The binder, an antibody Fv, covered a stretch of β-strands and neighbouring loops on a PilZ domain-containing protein from Shewanellaceae. This surface mixed charged and polar side chains with nonpolar patches rich in proline and phenylalanine.

Target sequence: MPTTEKRRSTRIELDYLKVQLEWTDDNGLPRHQIVSCMDISQIGIRFECPFPFSLGSYVCITFNPGTDIAISVTGQVCRCATQALDTFHVALQINLEDAPQDFGEMN

Starting binder: VH: EVQLEQSGAELMKPGASVKISCKATGYTFNLVSAEWIKQRPGHSLEWIGEILLFDGKTYYNEKVKGKVTFTADASSNTAYMQLSSLTSEDSAVYYCARRDDDHIYWGQGTTLTVSS VL: DIELTQSPATLSVTPGDSVSLSCRASQSIYRVLHWYQQKSHESPRLLIKYATTLVSGIPSRFSGSGSGTDFTLSINSVETEDFGVYFCQQDFQLPYTFGGGTKLDIK

Predicted complex (target, then binder):
């Protein structure tokens, strides 16, 4: 029986938490977008988007944007799954060495 | 509800500079950017650019390169747009807009008139 | 720059008529398109976000459809308060752009 690993003990579900994304698109143009963060763990962030991301893209994600406690991390897209017409769930893999010390306590 | 109040109308001479303000009140903690939009009589809306409030990064429409400068003051929840070297082409209504995930909020507009 | 083309430029109707306003993008913007109403001497008011989502407080006679390059704003049974100019706007790619507008006039 295959074991599906779910990181429930290390994952915080962040329904409707707003985050700012910044990245360079496939055409080399700068982009930014506010999206809803779905969950966050020590190694990954998942968000919902009205457009897809290319696997391997680097994305800067900022928590608590517009405040003096804003924290930014950079991740790499490791999954992009279609949920509905033009609705996508995107997963970023983050490098813990680049994350702020209190990243896992963002909620 | 978020409310945006812009500074009042300005009558300016060519060559001068003007600074337009946009103060946000209400539930402002979710606001992440301030955008500026120009509307000349008989023309459509033109996006001038924006400032991201958490780090102060700015994005300008290339058409206004060198004409505008954005700043923001987090302590007063006020965004600013400075227009320099004014010409009659700068006569317009200028709107600020601030967004969260669910809404975009618009100020009432600031009428700028540049006349010789 | 992504060009948004609205048609018709002017639409004259009698209250009670149902209408559809078109917005066409010069390249795919997925569903990252928003509809605004602007009445004389007022700032724009957001009606529809992300092509189809009705903004809270906007009457249900307004609806949006489309994705990719072709988008439609529909008003079922126009009321006298609906006359004004309607703009589409994309914030998919910098610089953000607006359509030229459709003026909805009383016949």
């Amino acid at each position: 029986m295959p074991t599906t690993e779910k990181r429930r003990s290390t994952r915080i579900e962040l329904d409707y938490l707003k985050v700012q994304l910044e990245w360079t698109d496939d055409n080399g143009l700068p982009r930014h977008q506010i999206v809803s963060c779905m969950d966050i763990s020590q190694i990954g962030i998942r968000f919902e988007c009205p457009f897809p991301f290319s696997l391997g893209s680097y994305v800067c994600i900022t928590f608590n944007p517009g405040t003096d406690i804003a924290i930014s991390v950079t991740g790499q897209v490791c999954r992009c799954a279609t949920q509905a017409l033009d609705t996508f769930h995107v997963a970023l893999q983050i490098n813990l060495e680049d994350a702020p010390q209190d990243f896992g306590e963002m909620n | 509800e978020v409310q945006l109040e812009q500074s009042g109308a300005e009558l300016m001479k060519p060559g001068a500079s003007v600074k337009i303000s946009c103060k946000a009140t209400g539930y402002t903690f979710n606001l992440v950017s301030a955008e500026w939009i120009k509307q000349r009589p008989g023309h459509s809306l033109e996006w001038i650019g924006e400032i991201l409030l958490f780090d102060g990064k700015t994005y300008y429409n290339e058409k206004v390169k060198g004409k505008v400068t954005f700043t923001a003051d987090a302590s007063s929840n006020t965004a600013y747009m400075q227009l320099s070297s004014l010409t009659s082409e700068d006569s317009a209504v200028y709107y600020c807009a601030r967004r969260d995930d669910d809404h975009i909020y618009w100020g009432q507009g600031t009428t700028l008139t540049v006349s010789s | 720059d992504i060009e948004l083309t609205q048609s018709p430029a002017t639409l004259s109707v009698t209250p009670g008529d149902s209408v559809s306003l078109s917005c066409r993008a010069s390249q795919s913007i997925y569903r990252v398109l928003h509809w605004y109403q602007q009445k004389s001497h007022e700032s724009p008011r957001l009606l529809i976000k992300y092509a189809t989502t009705l903004v809270s407080g906007i009457p249900s006679r307004f609806s949006g459809s489309g994705s990719g390059t072709d988008f439609t704003l529909s008003i079922n049974s126009v009321e006298t308060e609906d006359f004004g100019v309607y703009f589409c706007q994309q914030d998919f790619q910098l610089p953000y752009t607006f359509g030229g507008g459709t003026k909805l006039d009383i016949k």

Binder residues are marked HC (heavy chain) or LC (light chain) and numbered sequentially along each chain; unmarked residues belong to the target. All structures and effects came from computational prediction of the interface, and none was measured. Each mutant was built from and compared with the reference, the best design up to that point.

## Mutant 1: HC 54

The change was F to G at position 54, in HC CDR2, where the ring had rested against Q20, T62, P65 and A70. The mutant was predicted to bind more tightly and became the reference. Glycine only grazed G66, so new contacts did not explain the gain. The ring may have fitted awkwardly, or glycine may have let the loop relax.

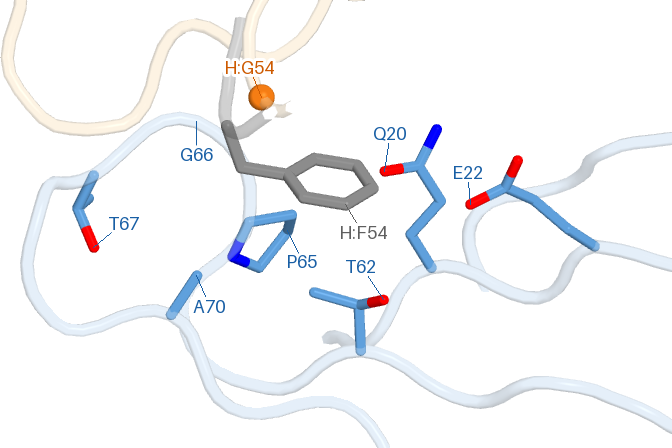
F to G at HC position 54 near target Q20, T62, P65, G66 and A70, with the old side chain gray, the new residue orange and the target blue. Only one of the repeated predictions is pictured each time, with dashes for its possible hydrogen bonds; a bond that most other predictions lack is treated as absent in the text.

## Mutant 2: LC 30

In LC CDR1, Y to E at position 30 replaced a ring that lay against F51, P52 and F88. The modelled interaction got far weaker, and the change was dropped. The binder could no longer be placed reliably. A charged carboxylate was probably a poor substitute for an aromatic ring on this nonpolar patch.

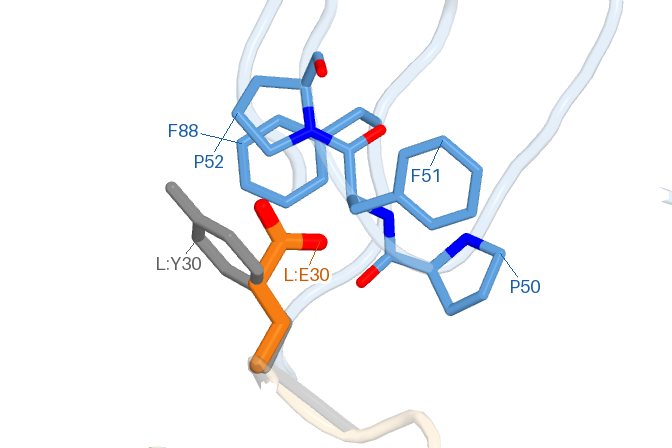
Y to E at LC position 30, laid onto the reference pose, with target P50, F51, P52 and F88.

## Mutant 3: HC 52 and LC 92

L to F at HC position 52 came with F to L at LC position 92. The HC leucine had touched H32, while the LC phenylalanine, in CDR3, had contacted F51 and made a backbone hydrogen bond to target R31. This mutant was expected to be a much weaker binder and was set aside. No dependable pose emerged. Crowding near H32 and lost aromatic packing on F51 were both plausible, but could not be separated.

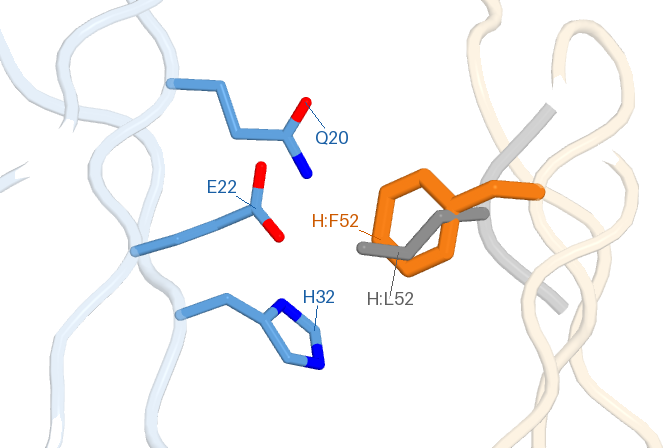
L to F at HC position 52, superimposed on the reference pose, with target Q20, E22 and H32.

## Mutant 4: HC 101

D to V at position 101 altered an HC CDR3 residue that had leaned on K18. The change was predicted to stabilize the complex greatly and was carried forward. Valine kept the K18 contact and also reached I34 and P65. Despite the lysine's charge, this spot seemed to suit a nonpolar group, which could nestle among isoleucine, proline and the lysine's hydrocarbon stem.

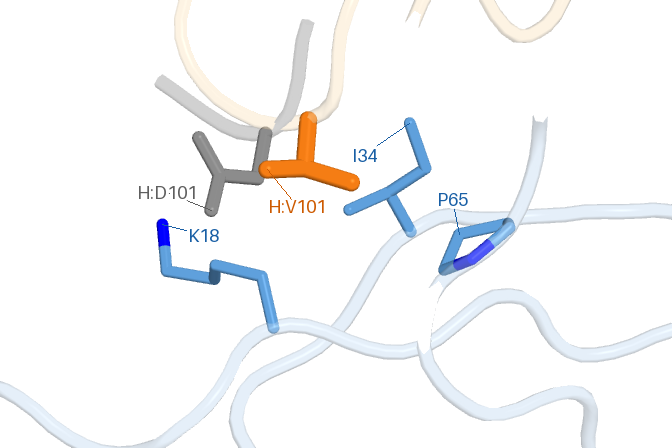
D to V at HC position 101, with target K18, I34 and P65.

## Mutant 5: HC 99 and LC 92

This mutant combined R to F at HC position 99, which had only brushed I34, with F to W at LC position 92, which had sat against target R31 and F51. It was predicted to bind more weakly, so the reference stood.

HC F99 still hardly reached I34. LC W92 kept the old contacts, including the backbone hydrogen bond, and added W23. Nearby, LC S67 met D86 and LC Q93 engaged target R31, but LC Y30 lost F88 and LC V32 lost P50. The larger ring may have shifted the LC, although removing the HC arginine could also have been responsible.

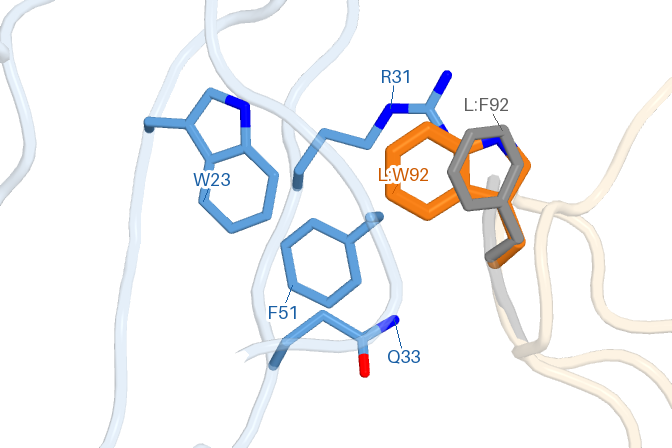
F to W at LC position 92, with target W23, R31, Q33 and F51.

## Mutant 6: LC 92

Made alone, F to K at LC position 92 replaced the ring lying on target R31 and F51. A much weaker binder was expected, and the change was not kept. Lysine preserved the backbone hydrogen bond but not the packing. LC D91 gained a backbone hydrogen bond to target R31, LC L94 moved from P30 to L29 and R31, and LC Y96 lost its bond to H32. Losing the ring and bringing a positive charge near arginine probably both hurt.

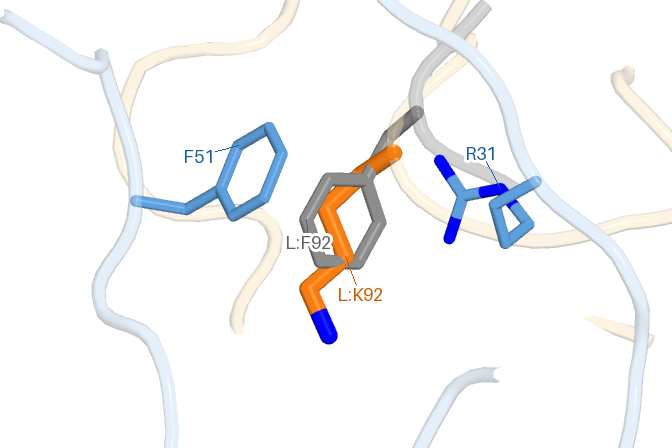
F to K at LC position 92, with target R31 and F51.

## Mutant 7: LC 30 and LC 94

The LC received Y to N at position 30 and L to W at position 94. The tyrosine had covered F51, P52, D86 and F88, and the leucine had touched P30. The pair was predicted to destabilize the complex severely and was discarded. The pose was too uncertain to read. Loss of the tyrosine was a likely cause, given mutant 2, but the bulky tryptophan may have contributed.

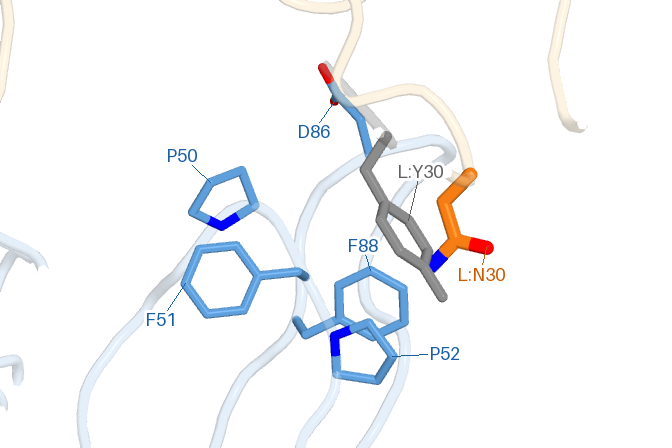
Y to N at LC position 30, with target F51, P52, D86 and F88.

## Mutant 8: HC 31

L to S at position 31 shortened an HC CDR1 side chain that had just skimmed G66. Predicted binding was essentially unchanged, and the reference kept its leucine. Serine stayed equally peripheral, while HC N30 picked up T67 and HC V32 picked up I34. The leucine apparently contributed little.

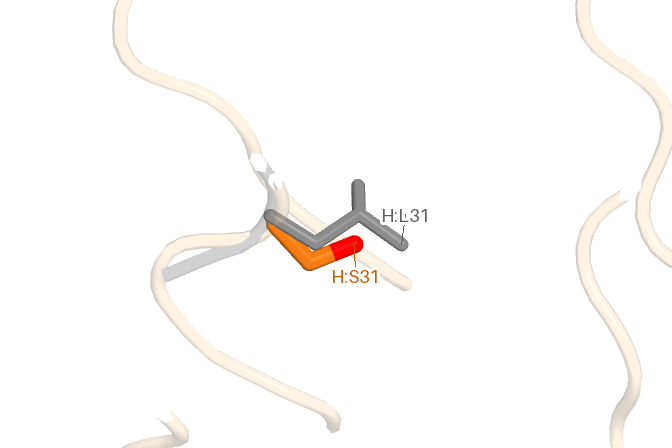
L to S at HC position 31.

## Mutant 9: HC 102 and LC 96

D to S at HC position 102 was paired with Y to T at LC position 96. These CDR3 residues had formed a salt bridge with K18 and a hydrogen bond to H32, respectively. The modelled interaction became much weaker, and neither change was retained. With no trustworthy pose, the loss of those polar links was only a possible explanation, and neither change could be singled out.

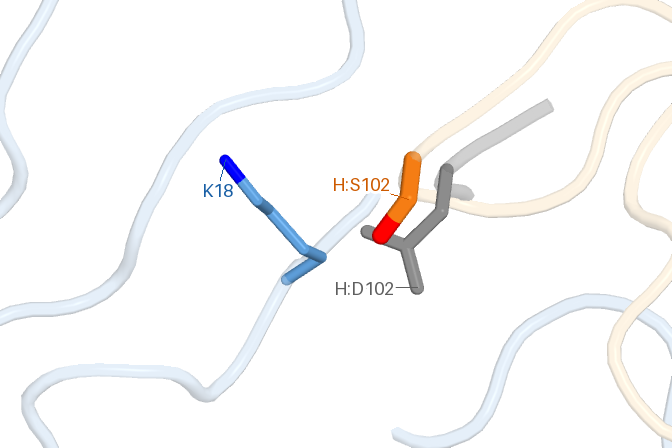
D to S at HC position 102, with target K18.

## Mutant 10: HC 102

On its own, D to G at HC position 102 removed the carboxylate paired with K18. The mutant was predicted to bind more weakly, so aspartate stayed. Glycine made no lasting contact with the target. This suggested that the salt bridge was useful, though a more flexible loop could also have carried a cost.

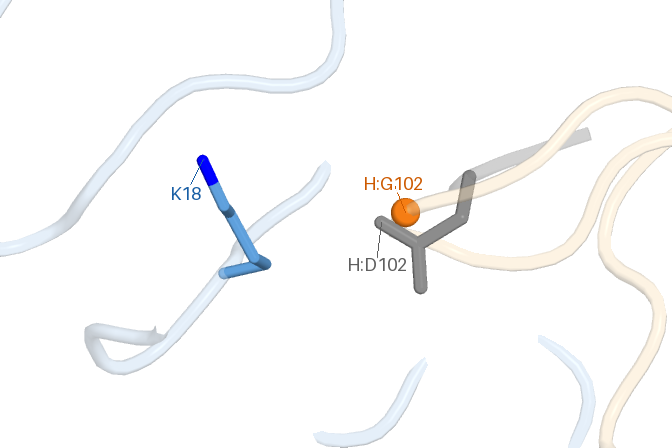
D to G at HC position 102, with target K18.

## Mutant 11: LC 31

The change was R to H at LC position 31, in CDR1. Arginine had lain against P50 and D86, with hydrogen bonds to T87 and the D86 backbone. Histidine was predicted to destabilize the complex greatly and was not adopted. It preserved all of these contacts except the bond to T87, a small difference that did not readily explain so large an effect.

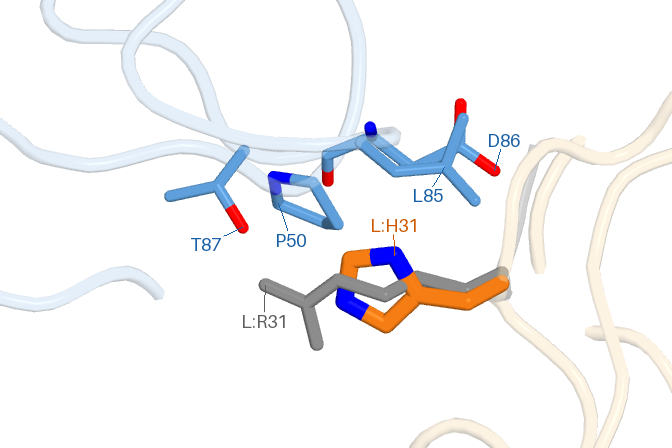
R to H at LC position 31, with target P50, L85, D86 and T87.

## Mutant 12: LC 96

Y to A at LC position 96 removed the side chain hydrogen-bonded to H32. The modelled interaction stayed about as strong, and the reference was retained. Alanine had no consistent target partner and LC L94 lost P30, while HC Y59 gained a hydrogen bond to E22. The tyrosine's bond thus seemed dispensable, making its loss alone an unlikely explanation for mutant 9.

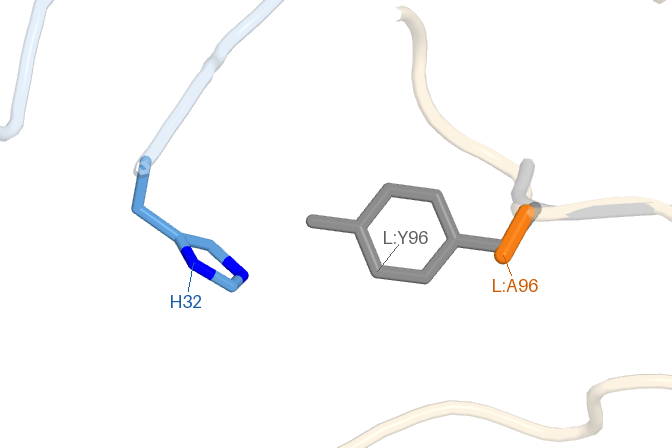
Y to A at LC position 96, with target H32.

## Mutant 13: LC 30

Y to I at LC position 30 substituted a branched, nonpolar side chain for the ring contacting F51, P52, D86 and F88. The mutant was predicted to bind far more weakly, and tyrosine remained. No reliable binding arrangement was found. Together with the glutamate and asparagine mutants, this suggested that the patch needed tyrosine's broad, flat shape, and that hydrophobicity alone was insufficient.

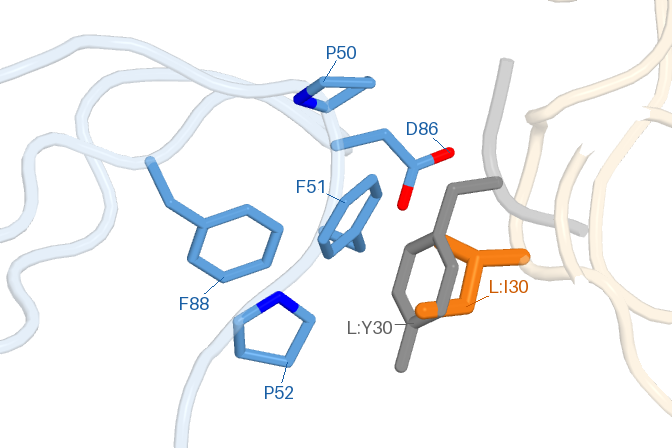
Y to I at LC position 30, with target F51, P52, D86 and F88.

## Mutant 14: HC 31

L to Y at HC position 31 enlarged the residue that lightly touched G66. The result was expected to be a far weaker binder and was left behind. Tyrosine made the same marginal contact, and HC V32 gained one with Q20, so the contacts offered no clear cause. Since serine had been tolerated, the added bulk may have disturbed the loop.

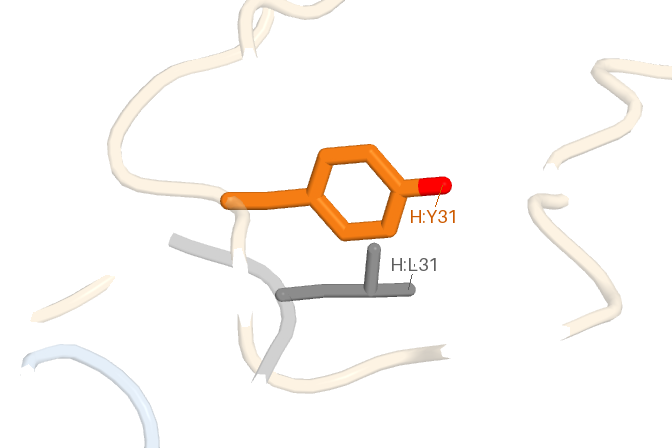
L to Y at HC position 31.

## Mutant 15: HC 55 and LC 31

D to E at HC position 55 accompanied R to N at LC position 31. The aspartate, in CDR2, had sat near the similarly charged E22, and the arginine had engaged P50, D86 and T87. Together the changes were predicted to stabilize the complex, and both entered the reference.

HC E55 made no persistent target contact. LC N31 touched only D86, without the arginine's hydrogen bonds, and LC Y30 lost its contact with D86. Relief of repulsion from E22 may have outweighed these losses, but neither change was tested alone. The T87 bond was absent here too, so its loss probably did not by itself explain mutant 11.

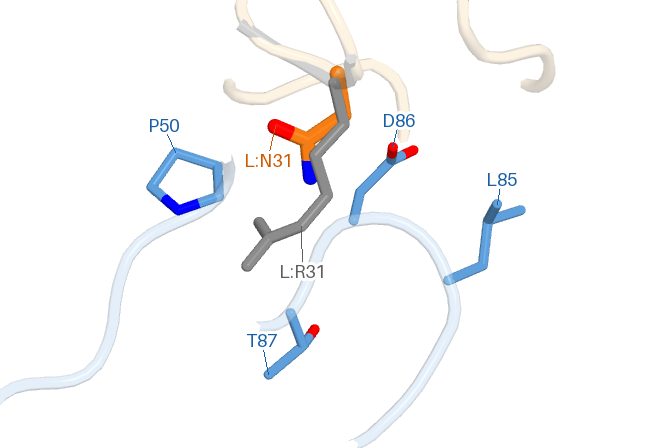
R to N at LC position 31, with target P50, L85, D86 and T87.

## What the target favored

The best design was mutant 15, predicted to bind far more tightly than the starting binder. Its HC carried F to G at position 54, D to E at position 55 and D to V at position 101, and its LC carried R to N at position 31.

Final sequence: VH: EVQLEQSGAELMKPGASVKISCKATGYTFNLVSAEWIKQRPGHSLEWIGEILLGEGKTYYNEKVKGKVTFTADASSNTAYMQLSSLTSEDSAVYYCARRDVDHIYWGQGTTLTVSS VL: DIELTQSPATLSVTPGDSVSLSCRASQSIYNVLHWYQQKSHESPRLLIKYATTLVSGIPSRFSGSGSGTDFTLSINSVETEDFGVYFCQQDFQLPYTFGGGTKLDIK

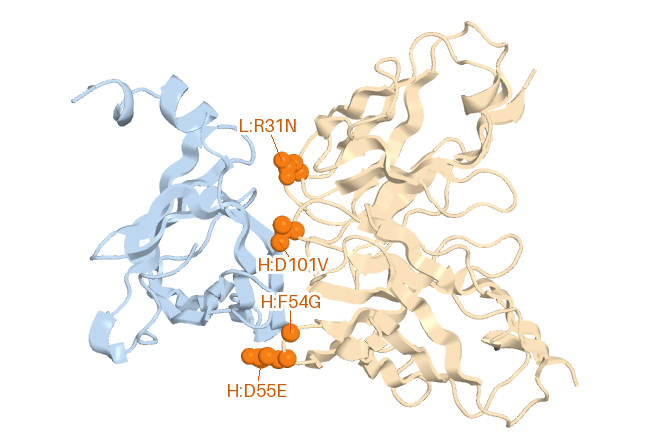
The whole final complex, with the target pale blue, the binder pale orange and the side chains that differ from the start as orange spheres.

The predictions favored aromatic rings around target F51: tyrosine at LC 30, reaching P52 and F88, and phenylalanine at LC 92, also lying against target R31. Around K18, they favored a small nonpolar side chain at HC 101, extending to I34 and P65, beside an aspartate at HC 102 for the salt bridge. Glycine was preferred over phenylalanine at HC 54, and HC E55 with LC N31 was supported only as a pair. Polar links from HC E50 to H32, HC K57 to E22 and LC Y50 to Q33 were present but never tested.

Serine at HC 31 and alanine at LC 96 were tolerated without benefit. The predictions argued against removing the ring at LC 30, placing a positive charge at LC 92, giving up the acid at HC 102, or introducing histidine at LC 31 or tyrosine at HC 31.